Nanobody substitutions at a helix and loop surface of 6-carboxy-5,6,7,8-tetrahydropterin synthase

An arginine, set on a helix between a tyrosine and a leucine, stands out on a largely acidic and nonpolar surface of 6-carboxy-5,6,7,8-tetrahydropterin synthase from Bacillota, the target of this nanobody. Every structure and binding effect described here is computed, not measured.

Target sequence: MFEIAVKTRFAAAHFLSGYKGPCASLHGHTWQVEVTFKGQNLDHSGMLLDFKEVKEKVRNIVDELDHVNLNDLTPFQKGGEDNPTAENLARYIYRRLKLEFSAHEPFVKITAVRVWESPDASASYLEE

Starting nanobody: EVQLVESGGGLVQAGGSLRLSCVASGITIEKKLMAWYRQPPGNERDWVATIVGDLTYYADSVKGRFTVSRDNAKNTLYLQMNSLEPEDTATYYCWDQRRRIWGQGTLVTVSS

A model of the two together, with the target as the first chain:
Amino acid sequence: MFEIAVKTRFAAAHFLSGYKGPCASLHGHTWQVEVTFKGQNLDHSGMLLDFKEVKEKVRNIVDELDHVNLNDLTPFQKGGEDNPTAENLARYIYRRLKLEFSAHEPFVKITAVRVWESPDASASYLEE
Amino acid sequence: EVQLVESGGGLVQAGGSLRLSCVASGITIEKKLMAWYRQPPGNERDWVATIVGDLTYYADSVKGRFTVSRDNAKNTLYLQMNSLEPEDTATYYCWDQRRRIWGQGTLVTVSS
Repeated sequence: MFEIAVKTRFAAAHFLSGYKGPCASLHGHTWQVEVTFKGQNLDHSGMLLDFKEVKEKVRNIVDELDHVNLNDLTPFQKGGEDNPTAENLARYIYRRLKLEFSAHEPFVKITAVRVWESPDASASYLEE
Repeated sequence: EVQLVESGGGLVQAGGSLRLSCVASGITIEKKLMAWYRQPPGNERDWVATIVGDLTYYADSVKGRFTVSRDNAKNTLYLQMNSLEPEDTATYYCWDQRRRIWGQGTLVTVSS
């Protein structure tokens, strides 16, 4: 019944293939990422997860996306199925982070990744 | 010194199969984002497949025919290529995305 969240940001460019409009041209954003975990039990120090560990693992994944053209990266590169939308970024980051926290899974689960393309618009990928 | 060395290329008939290997030295590839790219003759380098942890991603042109995998004990990345077509003719490269390091490439020729 406990929830924790961490936020981070990165700067990256993208464009949307097959889209008619300004988003079809390369442009940049400062993206915000929020990662949410849930669990029932605290450890003997009273923590669900150590924020230091959580921030480090989240930062390591997000750093791969920082200061790049997202269309040059898995899974968004030419020949792939996914445009680099906030929705697809959220799903990708979720799946990458799930690998990093799999050892905690009986007790703590990553439940959501939320990505803001701008301060007022976000998309989330949620645990099924 | 980090090196990626591809092998397993050669001549194969259409419909055939081939397994490429990429041996890494100077780094451990376990859990790392590793990819295969290919460069058809006279063309730009195209993405083929990516593996990171147990996640795999494939270009639409190879989905269902190619399988990327790794053997952590041998520090080796693999590309199993089935149902090869002449359009698959290219030099195949392995790629370490974080370090931006390419291998030397291995040539695959698919004859009709």

Initially, CDR2 supplies much of the interface. Its Thr50 hydrogen-bonds to target Thr74, Val52 and Leu55 rest against target Arg96, and Tyr57 covers target Thr74, Pro75 and Tyr92. Framework residues Trp47, Asp60 and Lys63 meet the target stretch from Gln77 to Glu81, while Gln97 in CDR3 touches target Leu73. Each step modifies the template, meaning the best design so far. Residues belong to the nanobody unless assigned to the target.

Step 1. T50I+V52I+D54F is predicted to destabilize the complex greatly, and the starting design remains the template. In CDR2, isoleucine cannot reproduce the hydroxyl bond from Thr50 to target Thr74, and the other substitutions add bulk near target Arg96 and Leu99. No reliable binding geometry emerges, so a lost bond and crowding are only possible explanations.

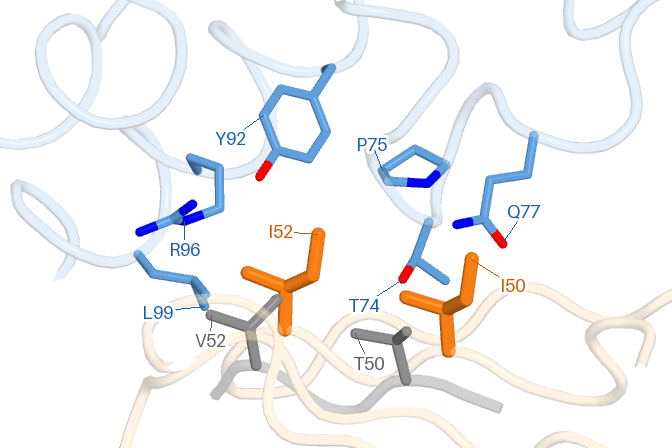
V52I and T50I near target Thr74, Tyr92 and Arg96, with old side chains in gray, new ones in orange and target residues in blue. These views use one predicted model apiece and draw its polar contacts as dashes; the text counts only contacts that most of the models share.

Step 2. K31N+M34I outperforms the template in silico and replaces it. The substitutions remove a positive charge from CDR1 and exchange a flexible methionine for a branched side chain. Neither position holds a persistent contact with the target before or after, so the contacts do not explain the gain.

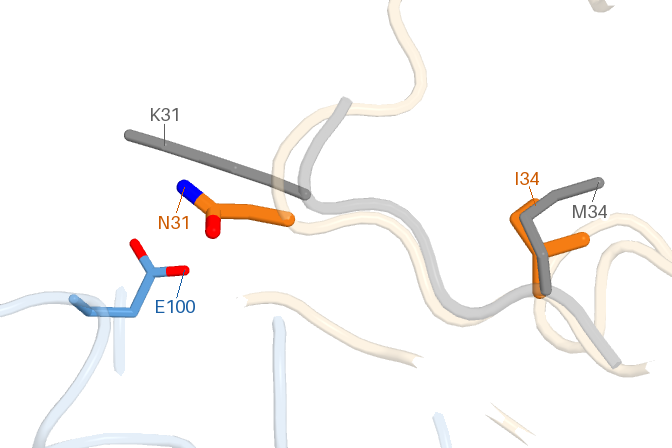
K31N and M34I, shown with target Glu100.

Step 3. With K32R+G53A, the modelled interface deteriorates sharply, and the pair is discarded. Position 32 in CDR1 has no stable partner as either lysine or arginine, and position 53 in CDR2 only grazes target Leu99 with or without the methyl group. These contacts offer no reason for so large a loss.

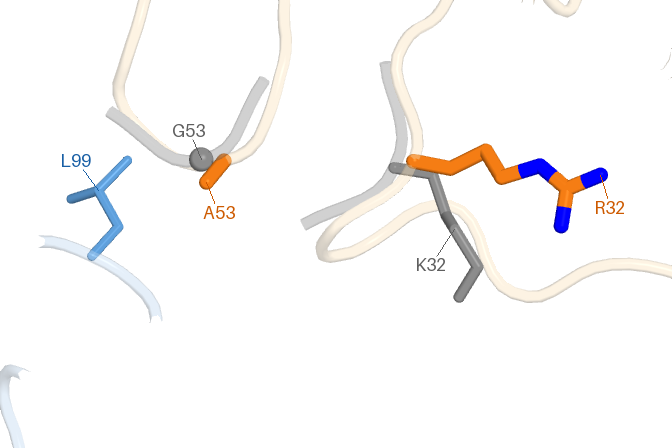
G53A and K32R, shown with target Leu99.

Step 4. L55P+R98Y is expected to give a much weaker binder, so the template stands. Leu55 in CDR2 lies against target Arg95, Arg96 and Leu99, and Arg98 in CDR3 hydrogen-bonds to the backbone of target Asn60. The variant cannot be placed with confidence. Proline may distort CDR2, while tyrosine may lack the flexibility to reach the same backbone site.

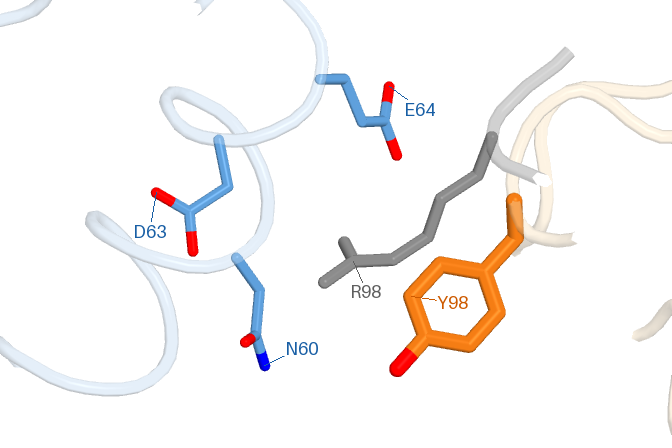
R98Y near target Asn60, Asp63 and Glu64, with the two designs superposed.

Step 5. D54V+R98Q underperforms by a wide margin in silico and is not retained. Asp54 in CDR2 only brushes target Leu99, whereas Arg98 bonds to the backbone of target Asn60. Glutamine can still donate hydrogen bonds, but it is shorter and uncharged, which may suit this acidic region poorly. The variant's own contacts are uncertain.

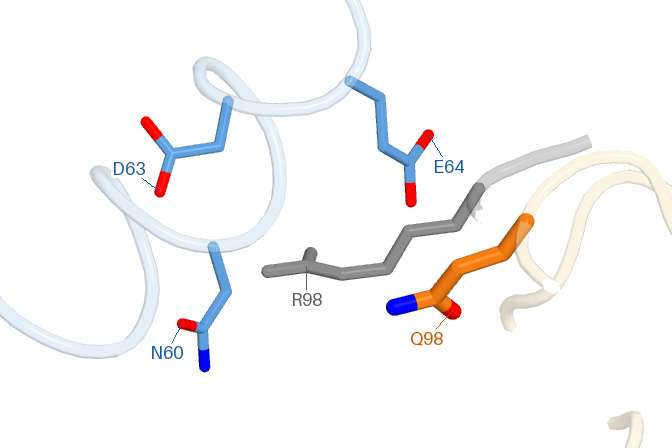
R98Q beside target Asn60, Asp63 and Glu64.

Step 6. L33F+G53A+Y57W is predicted to stabilize the complex and becomes the template. Where Leu33 in CDR1 touches only target Thr74, Phe33 reaches target Glu64, Leu65, Leu73, Pro75 and Tyr92, plausibly because a broad ring suits this mostly nonpolar patch. In CDR2, Ala53 meets target Arg96 and Trp57 keeps the partners of the tyrosine. The nanobody shifts, so that Asn31 hydrogen-bonds to target Arg96, Lys32 meets target Glu64, and Trp47 exchanges target Gly79 for Thr74. Framework Asp60 loses its backbone bond to target Gly79 but also escapes the like charge of target Glu81. The gain belongs to the three substitutions together.

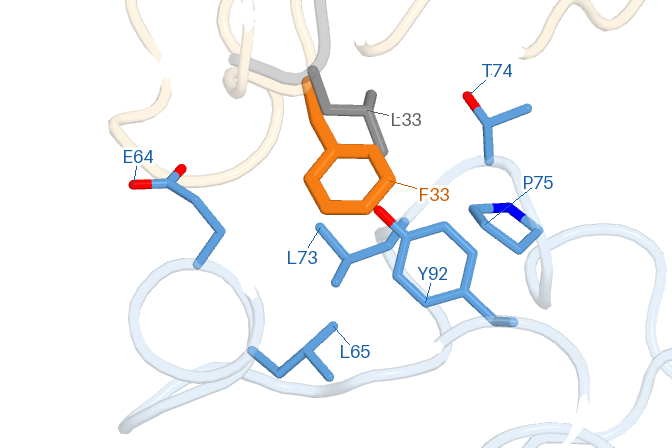
L33F among target Glu64, Leu65, Leu73, Thr74, Pro75 and Tyr92, with the two designs superposed.

Step 7. F33N+V52M+D54V makes the modelled interface deteriorate severely, leaving the template unchanged. A small polar amide replaces the ring lying against target Leu73, Pro75 and Tyr92, and the CDR2 side chains touching target Arg96 and Leu99 change as well. Loss of nonpolar packing is a reasonable inference, although no dependable arrangement of the complex is found.

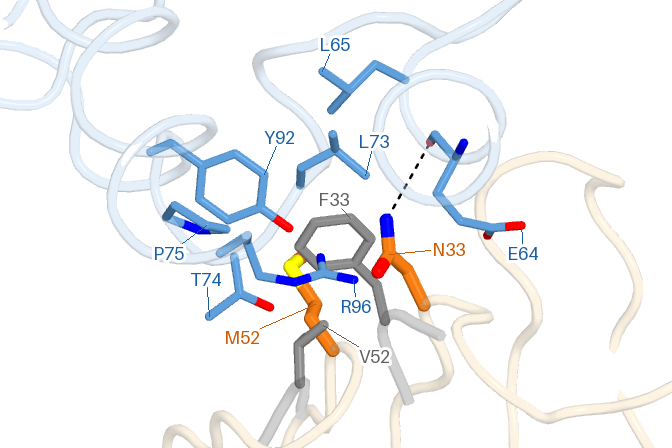
F33N and V52M near target Leu73, Pro75, Tyr92 and Arg96.

Step 8. R98G+R99S is predicted to destabilize the complex strongly and is set aside. In the template's CDR3, Arg98 now bonds to the backbone of target Asp63 and Asp66 and leans on target Glu64 and Val68, while Arg99 forms a salt bridge with target Glu64. Glycine and serine offer neither the reach nor the charge, which may be why the variant has no well-defined position.

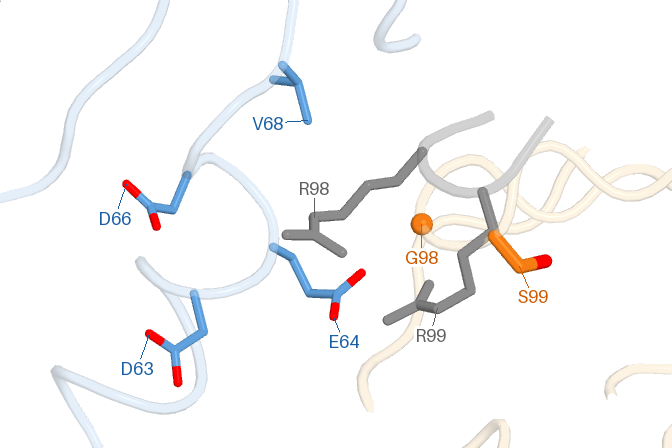
R98G and R99S near target Asp63, Glu64, Asp66 and Val68, with the designs overlaid.

Step 9. The F33H+R98N+R99Y variant is expected to be a far weaker binder and is dropped. Histidine keeps a ring at position 33, but a smaller and more polar one for the patch around target Leu73 and Pro75. CDR3 also loses two positive charges beside target Glu64. Either change could be costly, and the model is too uncertain to show new contacts.

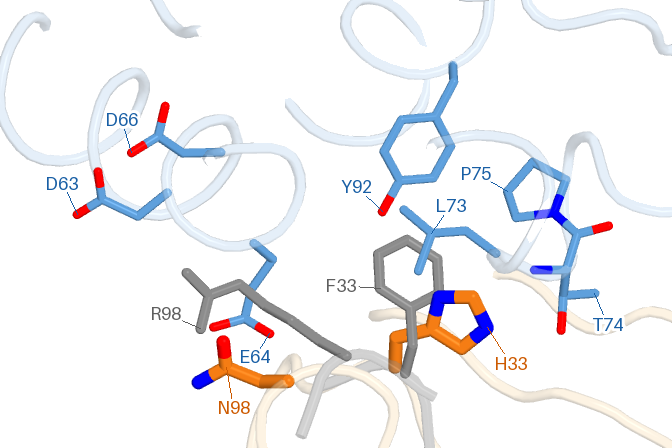
F33H and R98N near target Asp63, Glu64, Leu73 and Pro75, with the designs overlaid.

Step 10. N31L+R98H falls far below the template in silico and is not adopted. Leu31 loses the hydrogen bond from asparagine to target Arg96 and only skims the surface. His98 still touches target Val68 but no longer bonds to the backbone of target Asp63 and Asp66. Phe33 also parts from target Leu65, and Ala53 from target Arg96. Losing polar anchors in both CDR1 and CDR3 probably contributes.

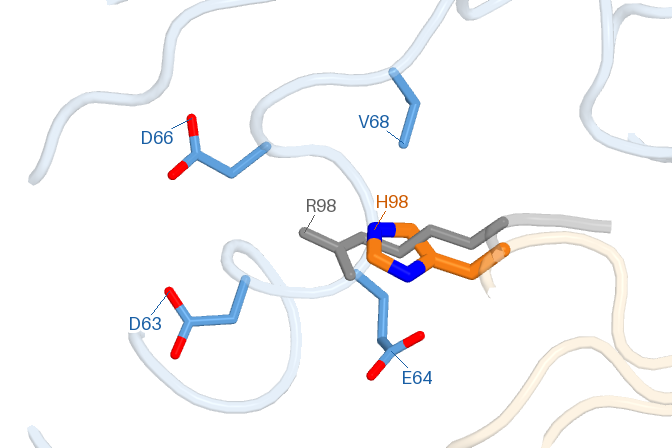
R98H beside target Asp63, Glu64, Asp66 and Val68.

Step 11. Under F33L+W57Y, the modelled interface deteriorates greatly, so Phe33 and Trp57 stay. Tyr57 keeps the same partners as tryptophan, but Leu33 makes only glancing contact. The nanobody shifts, returning Asp60 to target Gly79 and Glu81, separating Asn31 and Ala53 from target Arg96, and taking Lys32 off target Glu64. Because Ala53 is still present, it appears insufficient alone for the gain in step 6. The contacts point to Phe33, although its effect is not separated from that of Trp57.

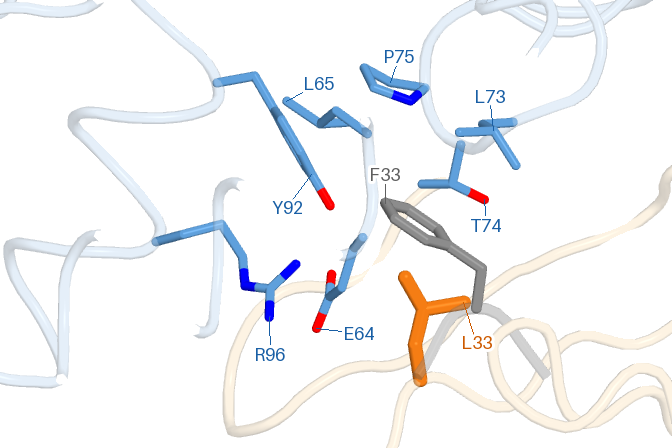
F33L among target Glu64, Leu73, Thr74, Pro75 and Tyr92.

Step 12. With K32R+T56I, the modelled interface improves, and both substitutions enter the template. Their own contacts explain little: Arg32 in CDR1 trades the packing of lysine against target Glu64 for light touches on target Glu64 and Arg96, and position 56 in CDR2 remains without a steady partner. The benefit may come from an accompanying shift, in which Asn31 gains backbone-mediated hydrogen bonds with target Arg96 and settles against target Leu99. In exchange, Phe33 leaves target Leu65 and Tyr92, and Ala53 loosens from target Arg96. Both substitutions rejected in step 3 are now present, which suggests that their effect depends on the surrounding sequence.

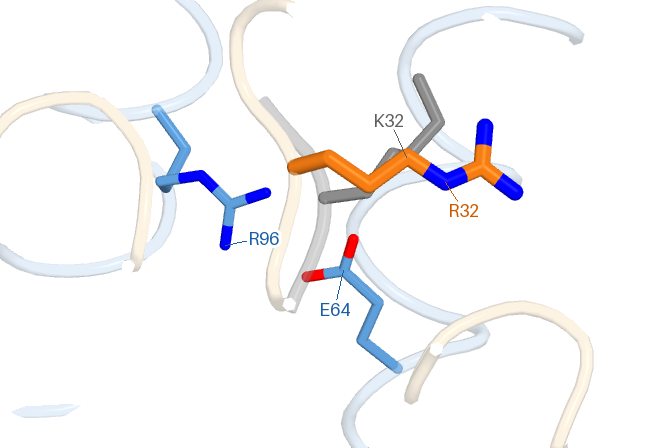
K32R near target Glu64 and Arg96, with the designs overlaid.

Step 13. A53Y+R98Y is expected to bind much more weakly, and the template is kept. In the shifted template, Arg98 bonds to the backbone of target Asn60 and forms a salt bridge with target Glu64, despite lying near the like charge of target Arg96. Tyrosine cannot supply that bridge, and a large ring at position 53 may crowd target Arg96 and Leu99. The variant adopts no trustworthy orientation.

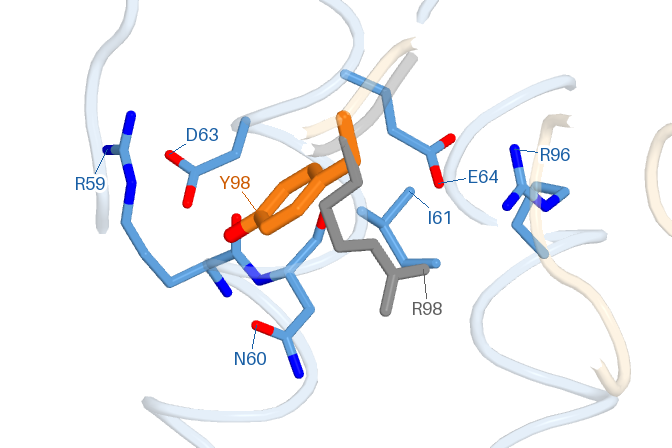
R98Y near target Asn60, Asp63, Glu64 and Arg96, with the two designs superposed.

Step 14. A53I+R100Y underperforms heavily in silico and is rejected. Arg100 in CDR3 now provides the hydrogen bonds to the backbone of target Asp63 and Asp66, a span that a single tyrosine hydroxyl is unlikely to match. Isoleucine adds bulk where Ala53 lightly touches target Arg96 and Leu99. Without a reliable placement of the variant, both explanations remain tentative.

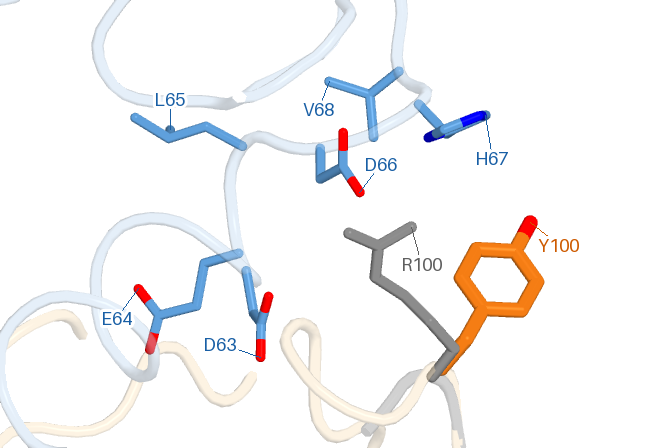
R100Y along target Asp63 to Val68, with the designs overlaid.

Step 15. For W57Y+R98S+R100A, a large destabilization of the complex is predicted, and the template holds. The CDR2 ring over target Thr74 and Pro75 shrinks, and short neutral side chains replace the arginines that engage target Asn60, Asp63, Glu64 and Asp66. No clear binding mode results. Since tyrosine at position 57 makes the same loop contacts in earlier designs, the CDR3 losses seem the likelier cause.

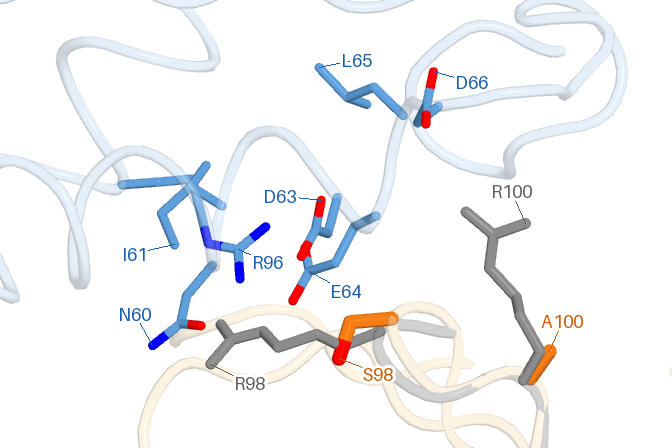
R98S and R100A near target Asn60, Asp63, Glu64 and Asp66, with the two designs superposed.

Step 16. N31D+Q97W is expected to yield a far weaker binder and is not carried forward. Asn31 in CDR1 hydrogen-bonds to both target Arg96 and Glu100; an aspartate side chain lacks the donor group and may repel the glutamate. Tryptophan in CDR3 may be too large where Gln97 bonds to the backbone of target Glu64. The variant's contacts cannot be assigned with confidence.

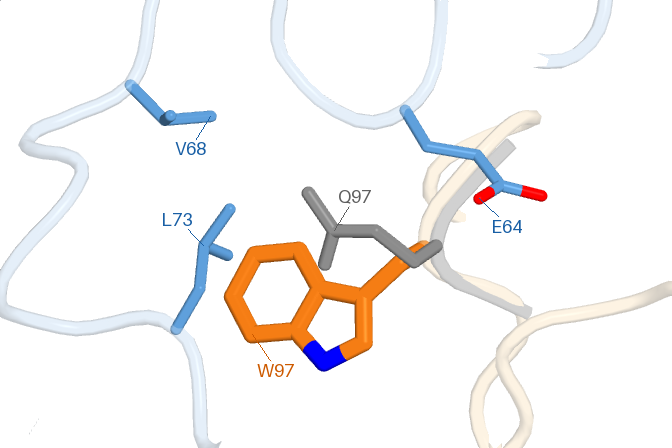
Q97W near target Glu64, Val68 and Leu73, with the designs overlaid.

Step 17. R32I+F33H underperforms markedly in silico, a large loss that leaves the template in place. In CDR1, isoleucine removes a positive charge near target Glu64, and histidine replaces the phenyl ring resting on target Glu64, Leu73 and Pro75. The complex is again poorly defined. As in steps 7 and 9, a more polar residue at position 33 may fit this patch badly.

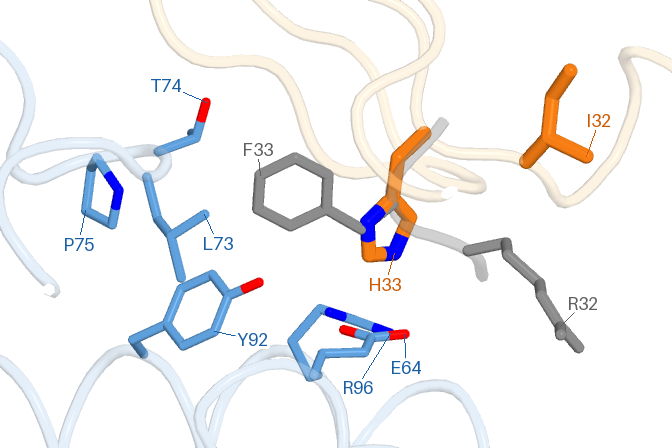
F33H and R32I near target Glu64, Leu73, Pro75 and Arg96.

The best design overall is the template from step 12, which carries K31N+K32R+L33F+M34I+G53A+T56I+Y57W. It far outperforms the starting nanobody in silico, and its interface is predicted with confidence.

Final nanobody: EVQLVESGGGLVQAGGSLRLSCVASGITIENRFIAWYRQPPGNERDWVATIVADLIWYADSVKGRFTVSRDNAKNTLYLQMNSLEPEDTATYYCWDQRRRIWGQGTLVTVSS

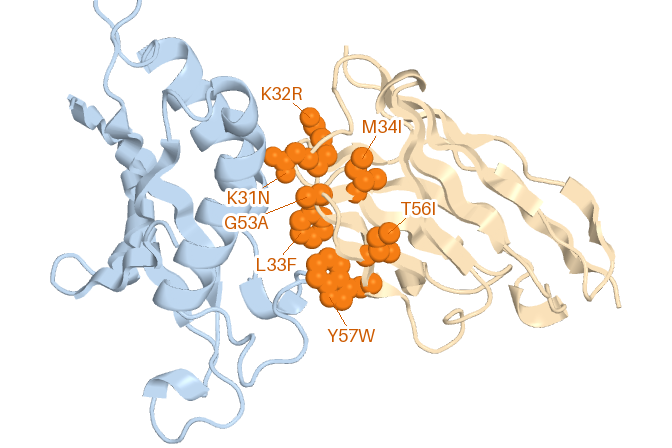
The whole final complex, with the target in pale blue, the nanobody in pale orange and side chains that differ from the start as orange spheres.

Against this target, the predictions favor an aromatic center flanked by hydrogen bonds. At the center, Phe33 lies against target Glu64, Leu73 and Pro75, and Trp57 covers target Thr74 and Pro75. Trp47 and the hydroxyl-bearing Thr50 also hold target Thr74, while the compact Val52 meets target Tyr92 and Arg96. On one flank, the neutral amide of Asn31 can both accept and donate hydrogen bonds, which suits the oppositely charged target residues Arg96 and Glu100. On the other, the acidic target stretch from Asn60 to Asp66 is best served by long hydrogen-bond donors in CDR3: glutamine at position 97 and positively charged arginines at 98 and 100.

The predictions disfavor replacing those arginines with shorter or aromatic residues, placing a smaller or polar residue at position 33, exchanging Asn31 for leucine or aspartate, and introducing large side chains at positions 52 and 53. Because every step combines substitutions, these preferences are inferred from recurring patterns and contacts. The most consistent is to keep Arg98, since every variant that replaces it, whether with tyrosine, glutamine, glycine, asparagine, histidine or serine, is predicted to be a much weaker binder.